The starting design, a 68-residue minibinder, sat against 2-C-methyl-D-erythritol 4-phosphate cytidylyltransferase from Spirosomataceae mainly through its first and fifth strands. No experiments lie behind this account: all structures and binding effects were computed predictions.

Target sequence: MKKYAIIVAGGSGSRMRSNLPKQFIEIGGLPVLMHTLIRFKEAFADINLILVLPDNQFDFWEELCQKHHFTVAHQLVKGGNSRFQSGKNGLSVIETDGIVAVHDGVRPFVSTDIIRESFEVAQEKGTAVVSVASKDSVRVNGQAIDRQTVRLIQTPQTFQVSIIKKAFETEELSTFTDDASVVEFAGFEINLIEGSYENIKITTPEDLEWAEIILKRNA

Starting design: GRKYTPYLYIYDNEEEDGLYTATLALEDDDGDFEYYTDEFYADDDDDSAYVSFEVGGYIVRMPRELLR

In silico complex, binder last:
């Protein structure tokens, strides 16, 4: 069965207070986005990588690839004006059935074991969505809630291609937070798998400090 | 090393049915907090078992029945 990963990157970097889009900021001498693409290639040598970027970033990305001698094969796809539309654009270039992971380009530390499990579960059950429990207390109107029932959703979010393509035939709704919410709206069951608290989404300068620590520990 | 410890607080809006406020408090290793507050809707007429919303860059999924 064919394997695909749609890597979505399009954040402005406003929380970073930087002129450089956050996916291109370097950690350990390599852009965050390159770390992410490498991780998926390490999980599956035969994976088909689809990178969704704003089209005004294509030239800069190609410059970065030349600068870093980056040779991981991938297809560039123009991003949309929302996460939903960017996901839909990435899906549109997949012509053969298989399993597809949709992943945040600024989550460079997802483990290869989590990636492999997400594909295995999606192949078996149709969907696999990486999540972690809230680490500490959750309160609703002052009342403590069992934190195991409240999940912090991560990526990859992995689906059978036929399921997610069917789900994305809908009109975009303001209640959609992620690909899993679109698929669930279409009536498909969402299967959660255990992630890692180290599978951070890099959005702030503090996240970059943590990212450097993770890199040193894993070196 | 615990770099970020998230705490989540959700309150209904007493003036608008189905509107909630979520506050995410992120505690770093030094014990300093960074707070994010976002609003989200969870319509009472929706029979979905779960609600999802974003706060502080996190997507939260929880049983709808816990929002009373």
């Amino acid at each position: 069965m064919k394997k695909y990963a749609i890597i979505v990157a399009g954040g402005s970097g406003s929380r970073m207070r930087s002129n450089l889009p956050k996916q291109f900021i370097e950690i350990g001498g390599l852009p965050v986005l390159m770390h992410t693409l490498i991780r998926f290639k390490e999980a599956f040598a035969d994976i088909n990588l689809i990178l969704v970027l704003p089209d005004n970033q294509f030239d800069f990305w190609e410059e970065l690839c030349q600068k870093h001698h980056f040779t991981v094969a991938h297809q560039l796809v123009k991003g949309g004006n929302s996460r939903f539309q960017s996901g839909k654009n990435g899906l549109s270039v997949i012509e053969t059935d298989g399993i597809v992971a949709v992943h945040d380009g600024v989550r460079p530390f997802v483990s290869t074991d989590i990636i492999r499990e997400s594909f295995e579960v999606a192949q078996e059950k149709g969907t696999a969505v990486v999540s972690v429990a809230s680490k500490d207390s959750v309160r609703v109107n002052g009342q403590a809630i069992d934190r195991q029932t409240v999940r912090l959703i991560q990526t990859p979010q992995t689906f059978q291609v036929s399921i997610i393509k069917k789900a994305f035939e809908t009109e975009e709704l303001s209640t959609f937070t992620d690909d899993a919410s679109v698929v669930e709206f279409a009536g498909f069951e969402i299967n959660l798998i255990e992630g890692s608290y180290e599978n951070i989404k890099i959005t702030t300068p503090e996240d970059l400090e943590w990212a450097e620590i993770i890199l040193k520990r894993n070196a | 090393g615990r770099k970020y410890t998230p705490y989540l607080y959700i309150y209904d809006n007493e003036e608008e049915d189905g509107l909630y406020t979520a506050t995410l408090a992120l505690e770093d290793d030094d014990g300093d907090f960074e707070y994010y507050t976002d609003e989200f809707y969870a319509d009472d007429d929706d029979d979905s078992a779960y609600v999802s919303f974003e706060v502080g860059g996190y997507i939260v999924r929880m049983p709808r029945e816990l929002l009373r």

The binder's first strand paired its backbone with target Ser137, Arg139 and Asn141, and its fifth with target Arg151 and Ile153. Its N-terminal loop lay against target Glu206 and Trp210. Each step was compared with the reference, the best design up to that point.

The first step combined Pro6Asn and Leu8Thr. Pro6 had rested on target Lys135, while Leu8 had paired with target Ser137 and Arg139 and leaned on Val138. Predicted binding suffered severely, and no reliable pose emerged. A smaller, more polar residue at position 8 may have covered Val138 poorly, though the two effects could not be separated.

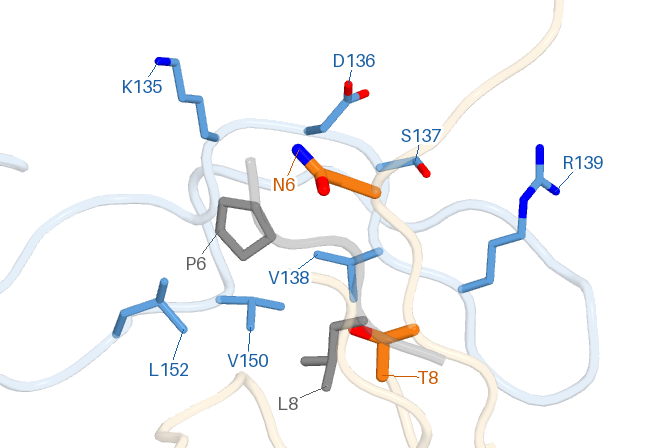
Pro6Asn and Leu8Thr near target Lys135, Ser137, Val138 and Arg139, with old side chains gray, new ones orange and target residues blue. These views use one predicted model apiece and draw its polar contacts as dashes; the discussion ignores those that don't recur across predictions.

Step two made Gly57Trp and Arg61Lys. Gly57 had grazed target Arg15 and Lys201; Arg61 had paired with target Arg151, lain against Ile153 and formed a salt bridge with Glu184. Predicted affinity was essentially unaltered. The binder took a different pose, with Trp57 brushing target Asn141 and the Lys61 backbone bonded to Arg139, so the tie said little about either side chain in the original arrangement.

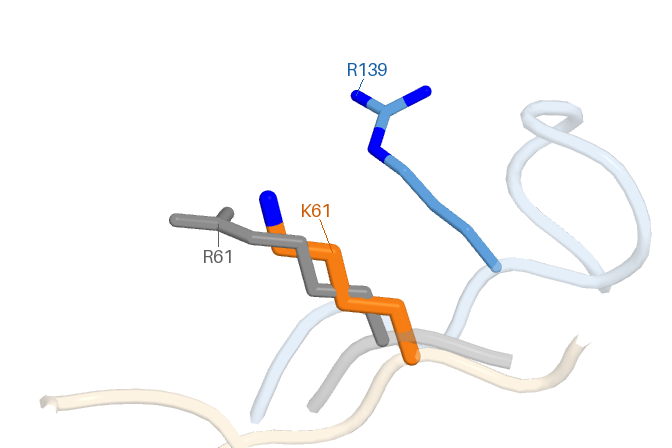
Arg61Lys with target Arg139.

Step three paired Ile10Thr with Ile59Val. Ile10 had covered target Val140 and bonded through its backbone to Arg139 and Asn141. Ile59 had paired with target Ile153 and touched that side chain, Thr177 and Asp178. The variant was expected to grip more loosely than the reference. Thr10 only skimmed Asn141, and Val59 no longer reached Asp178. Binder Leu8 and Asp12 also lost backbone bonds, suggesting that the first strand had loosened without its nonpolar support at position 10, although Val59 may have contributed.

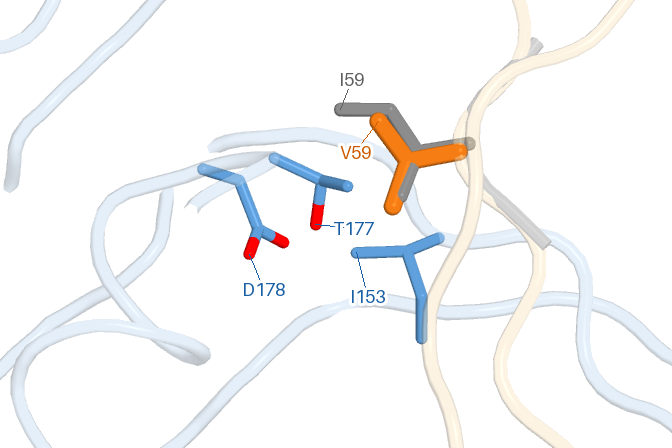
Ile59Val beside target Ile153, Thr177 and Asp178.

Step four made Asp12Thr, at a residue whose backbone hydrogen-bonded to target Asn141. The substitution seemed to leave predicted affinity intact. Thr12 kept the bond, which evidently did not need an acidic side chain.

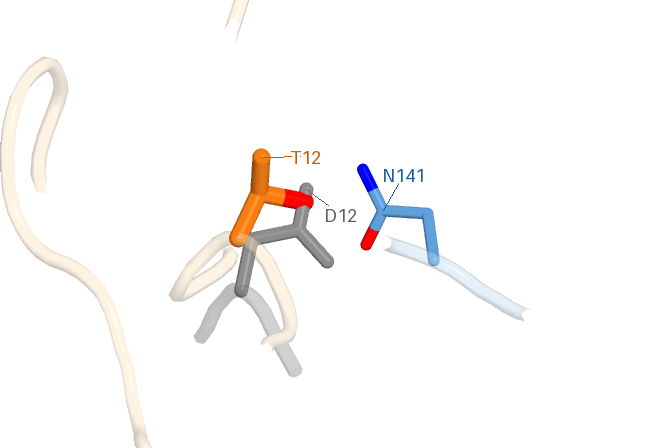
Asp12Thr beside target Asn141.

Tyr4Lys, in step five, replaced a loop residue lying against target Glu206. Modelled binding was largely unaffected. Lys4 found no lasting partner, despite the opposite charge of Glu206; the pose shifted and binder Ser52 left target Thr177. Both lost contacts appeared dispensable.

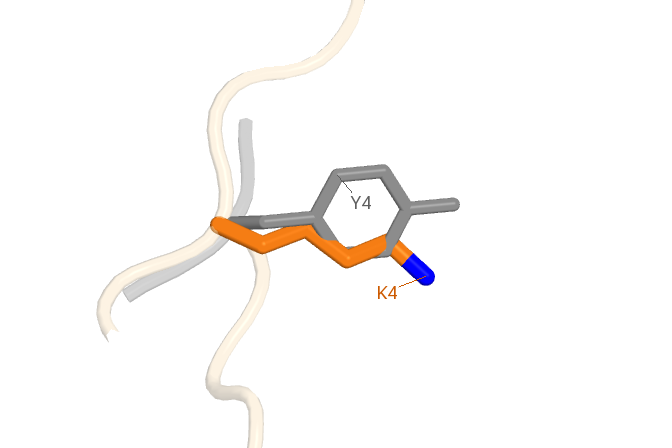
Tyr4Lys, with no target residue near enough to draw.

Step six tried Arg2Gln, where the arginine had no persistent contact. Computed affinity stayed at about the same level. Gln2 settled against target Trp210, apparently to little benefit, and the starting design remained the reference.

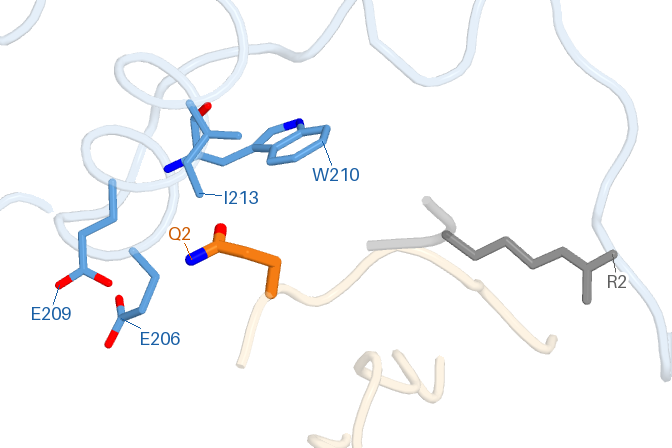
Arg2Gln near target Glu206, Glu209, Trp210 and Ile213.

Step seven brought together Pro6Met and Asp47Glu. Pro6 had touched target Lys135, while loop residue Asp47 had no regular partner. The variant was predicted to grip far more tightly and became the reference, carrying both substitutions forward. Met6 kept the Lys135 contact, reached target Leu152, and made backbone hydrogen bonds to Asp136 and Ser137. Binder Tyr7 stopped packing against Asp136, and Ser52 against Thr177.

Proline lacks a backbone NH, so replacing it plausibly extended the strand pairing, while methionine added nonpolar reach. Glu47 remained off the interface, making Met6 the likelier cause, though it was never tested alone. A free NH was no guarantee, since the Asn6 variant, which also lacked Leu8, had fared badly.

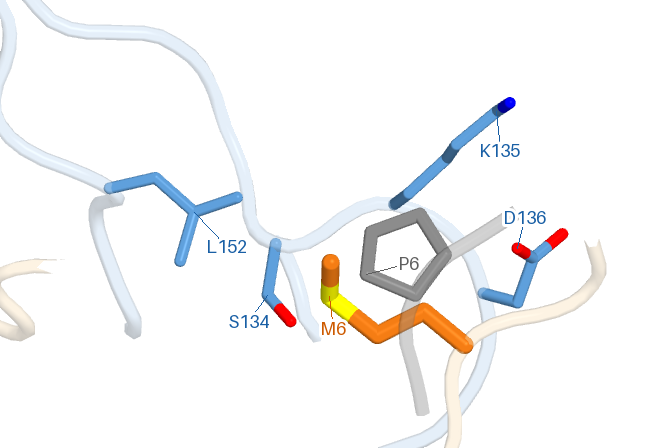
Pro6Met among target Ser134, Lys135, Asp136 and Leu152.

Step eight combined Tyr11Leu and Ile59Pro. Tyr11 had lightly touched target Asn141 and Gly142, and Ile59 still paired with target Ile153 and contacted Thr177 and Asp178. The pair seemed to diminish predicted affinity sharply, leaving no dependable pose. Proline cannot donate a backbone hydrogen bond and probably disrupted the fifth strand's pairing, though Leu11 could not be ruled out.

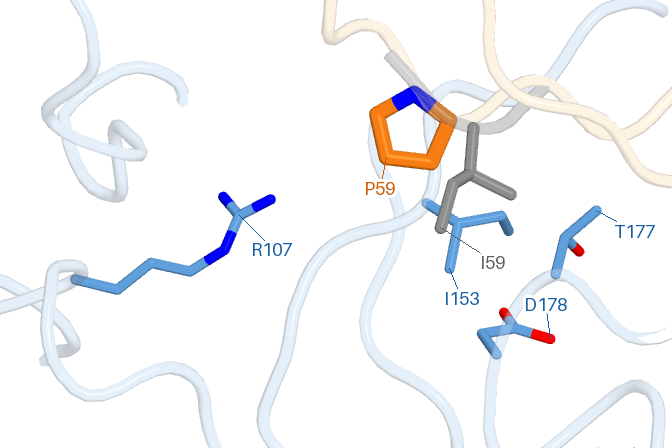
Ile59Pro near target Arg107, Ile153, Thr177 and Asp178.

Step nine made Gly57Asp, at a loop position then without stable target contact. Predicted binding hardly moved. Asp57 formed a salt bridge with target Arg15 and a hydrogen bond with Thr203, but also approached Asp207. Repulsion there, and the cost of shedding water, may have cancelled the gains.

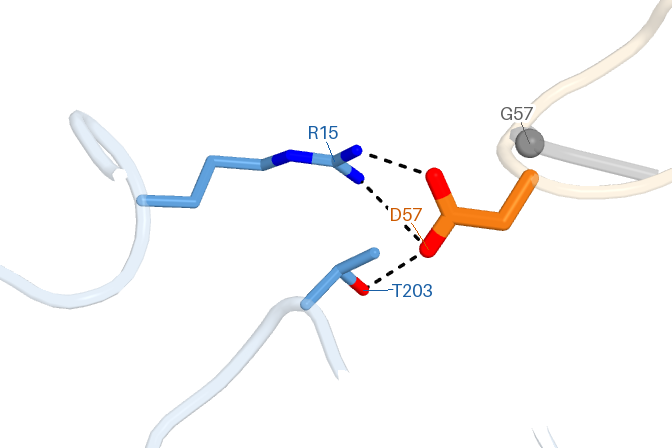
Gly57Asp beside target Arg15 and Thr203.

Step ten joined Arg61Tyr and Leu66Ala. Arg61 had paired with target Arg151, bridged to Glu184 and lain against Ile153 and Ile190; Leu66 had rested on target Ile145. Modelled affinity was about unchanged. Tyr61 kept the pairing and the Ile153 contact, and hydrogen-bonded to target Asp178 and the Ser181 backbone. Ala66 merely grazed target Val140 and Ile145, while binder Ser48 and Ala49 reached Glu184 and Tyr50 met Leu192. These additions may have compensated for the missing salt bridge.

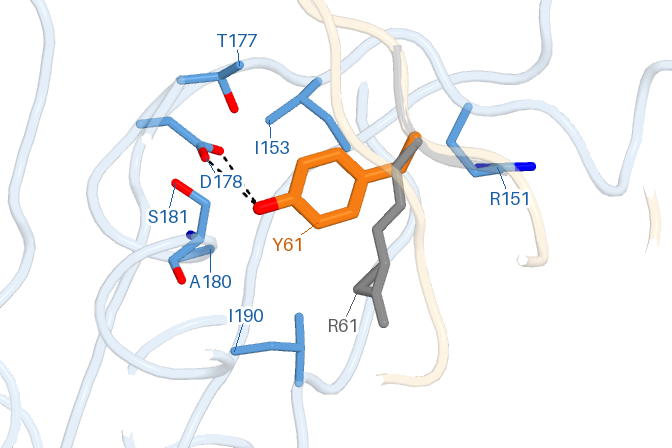
Arg61Tyr among target Arg151, Ile153, Asp178, Ser181 and Ile190.

In step eleven, Pro63Glu replaced a fifth-strand residue seated on target Thr149. The binder was expected to hold far more loosely than the reference. It adopted a different pose, with Glu63 against the like-charged target Asp136. Losing proline's rigid, nonpolar ring and adding charge may both have been costly.

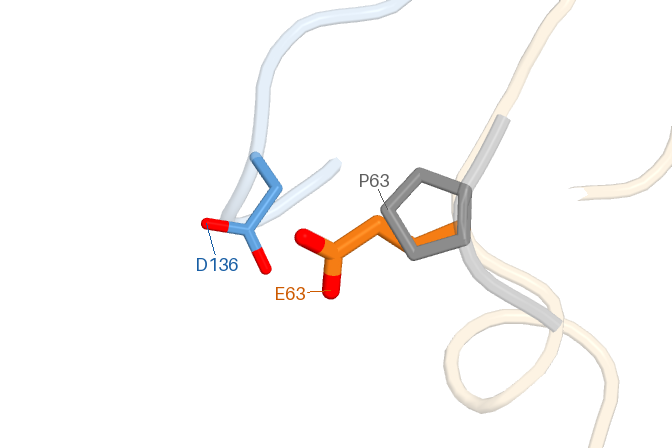
Pro63Glu beside target Asp136.

Step twelve made Lys3Arg and Leu66Ala. Lys3 had no consistent contact in the reference, and Leu66 lay against target Ile145. Computed affinity seemed intact. Arg3 met target Trp210, and Ala66 again only brushed Val140 and Ile145. This second tie with Ala66 suggested that the leucine contributed little.

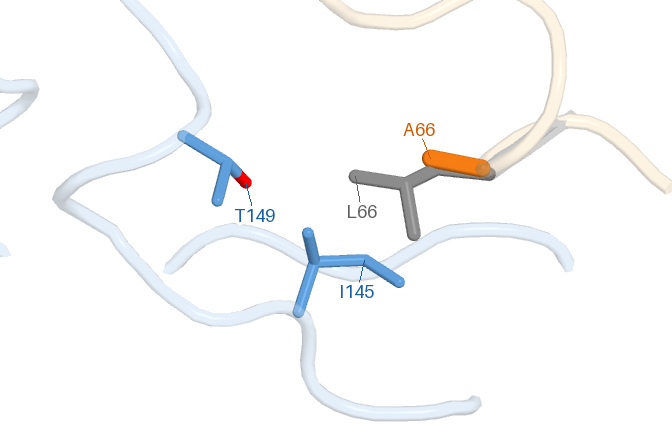
Leu66Ala near target Ile145 and Thr149.

Step thirteen tried Arg2Leu, where the arginine had been skimming target Lys135 and Glu206. Predicted binding improved, and this variant became the reference. Leu2 nestled against target Lys135 and Tyr197, while binder Leu66 lost its contact with Ile145. Leucine probably suited the aromatic ring and the lysine's hydrocarbon stem. Polar glutamine had brought no gain on the starting design, which suggested that nonpolar contact mattered more than removing the charge.

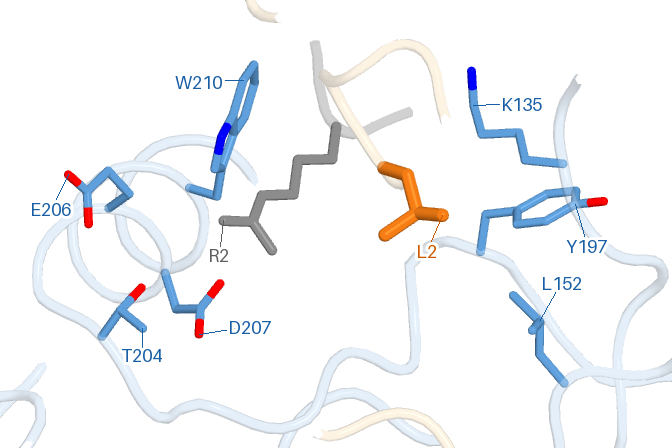
Arg2Leu near target Lys135, Tyr197, Glu206 and Trp210.

Step fourteen combined Leu8Asn and Arg61Gln. Leu8 had covered target Val138 while pairing with Ser137 and Arg139; Arg61 retained its contacts with target Arg151, Ile153, Glu184 and Ile190. Predicted affinity was badly compromised, and no convincing pose was found. As in the first step, a polar residue at position 8 was a likely culprit, though Gln61 also gave up the salt bridge.

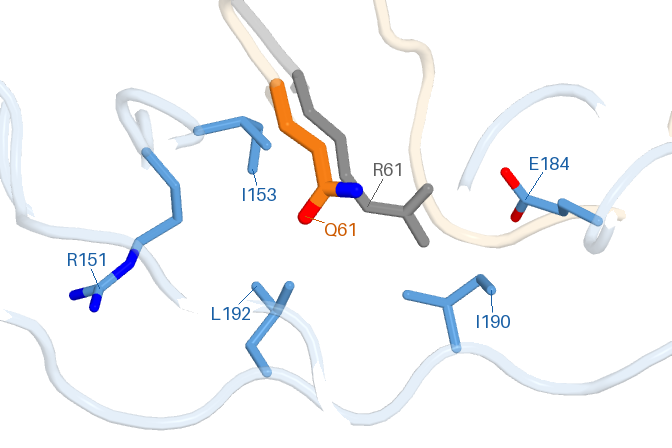
Arg61Gln among target Arg151, Ile153, Glu184, Ile190 and Leu192.

Step fifteen paired Asp12His with Arg61Glu. The Asp12 backbone had bonded to target Asn141, and Arg61 had bridged to target Glu184. The modelled grip was far looser than that of the reference, again without a reliable pose. Position 61 had tolerated neutral tyrosine, so repulsion from Glu184 was a better explanation than the lost bridge alone. His12 may also have played a part.

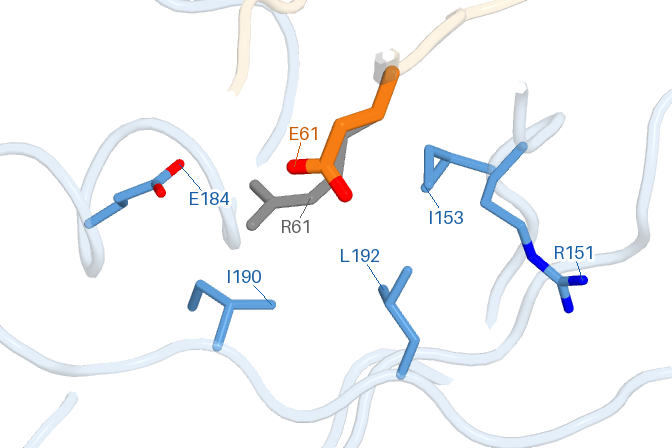
Arg61Glu near target Arg151, Ile153, Glu184 and Ile190.

The best design overall came from step thirteen and carried Arg2Leu, Pro6Met and Asp47Glu. It had a confidently modelled interface and was predicted to bind far better than the start.

Final design: GLKYTMYLYIYDNEEEDGLYTATLALEDDDGDFEYYTDEFYADDDDESAYVSFEVGGYIVRMPRELLR

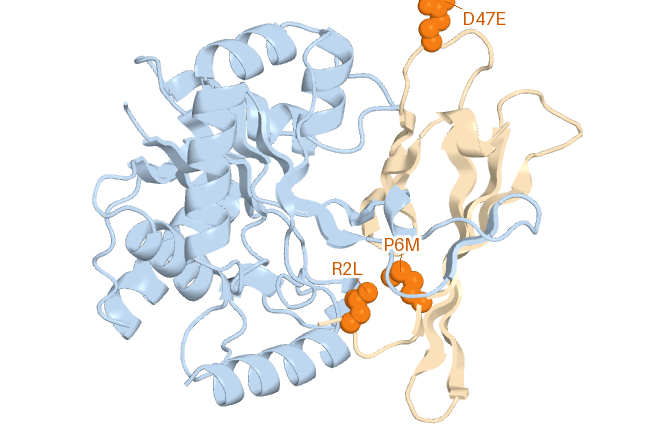
The final complex, with the target pale blue, the binder pale orange and the side chains that differ from the start as orange spheres.

Against this target, the predictions favored backbone pairing along two edges, supported by nonpolar side chains. On the binder's first strand, that meant Met6 reaching target Leu152, Leu8 over Val138 and Ile10 over Val140. On the fifth, it meant Ile59 against target Ile153, Pro63 on Thr149, and arginine or tyrosine at position 61. Leucine at binder position 2 added useful contact with target Lys135 and Tyr197, whereas positions 3, 4, 57 and 66 tolerated the changes tried, and position 12 accepted threonine.

The predictions disfavored glutamate at binder position 63. With less certainty, because these substitutions came in pairs, they also argued against small polar residues at 8 and 10, proline where the backbone could pair at 6 or 59, and negative charge at 61 facing target Glu184.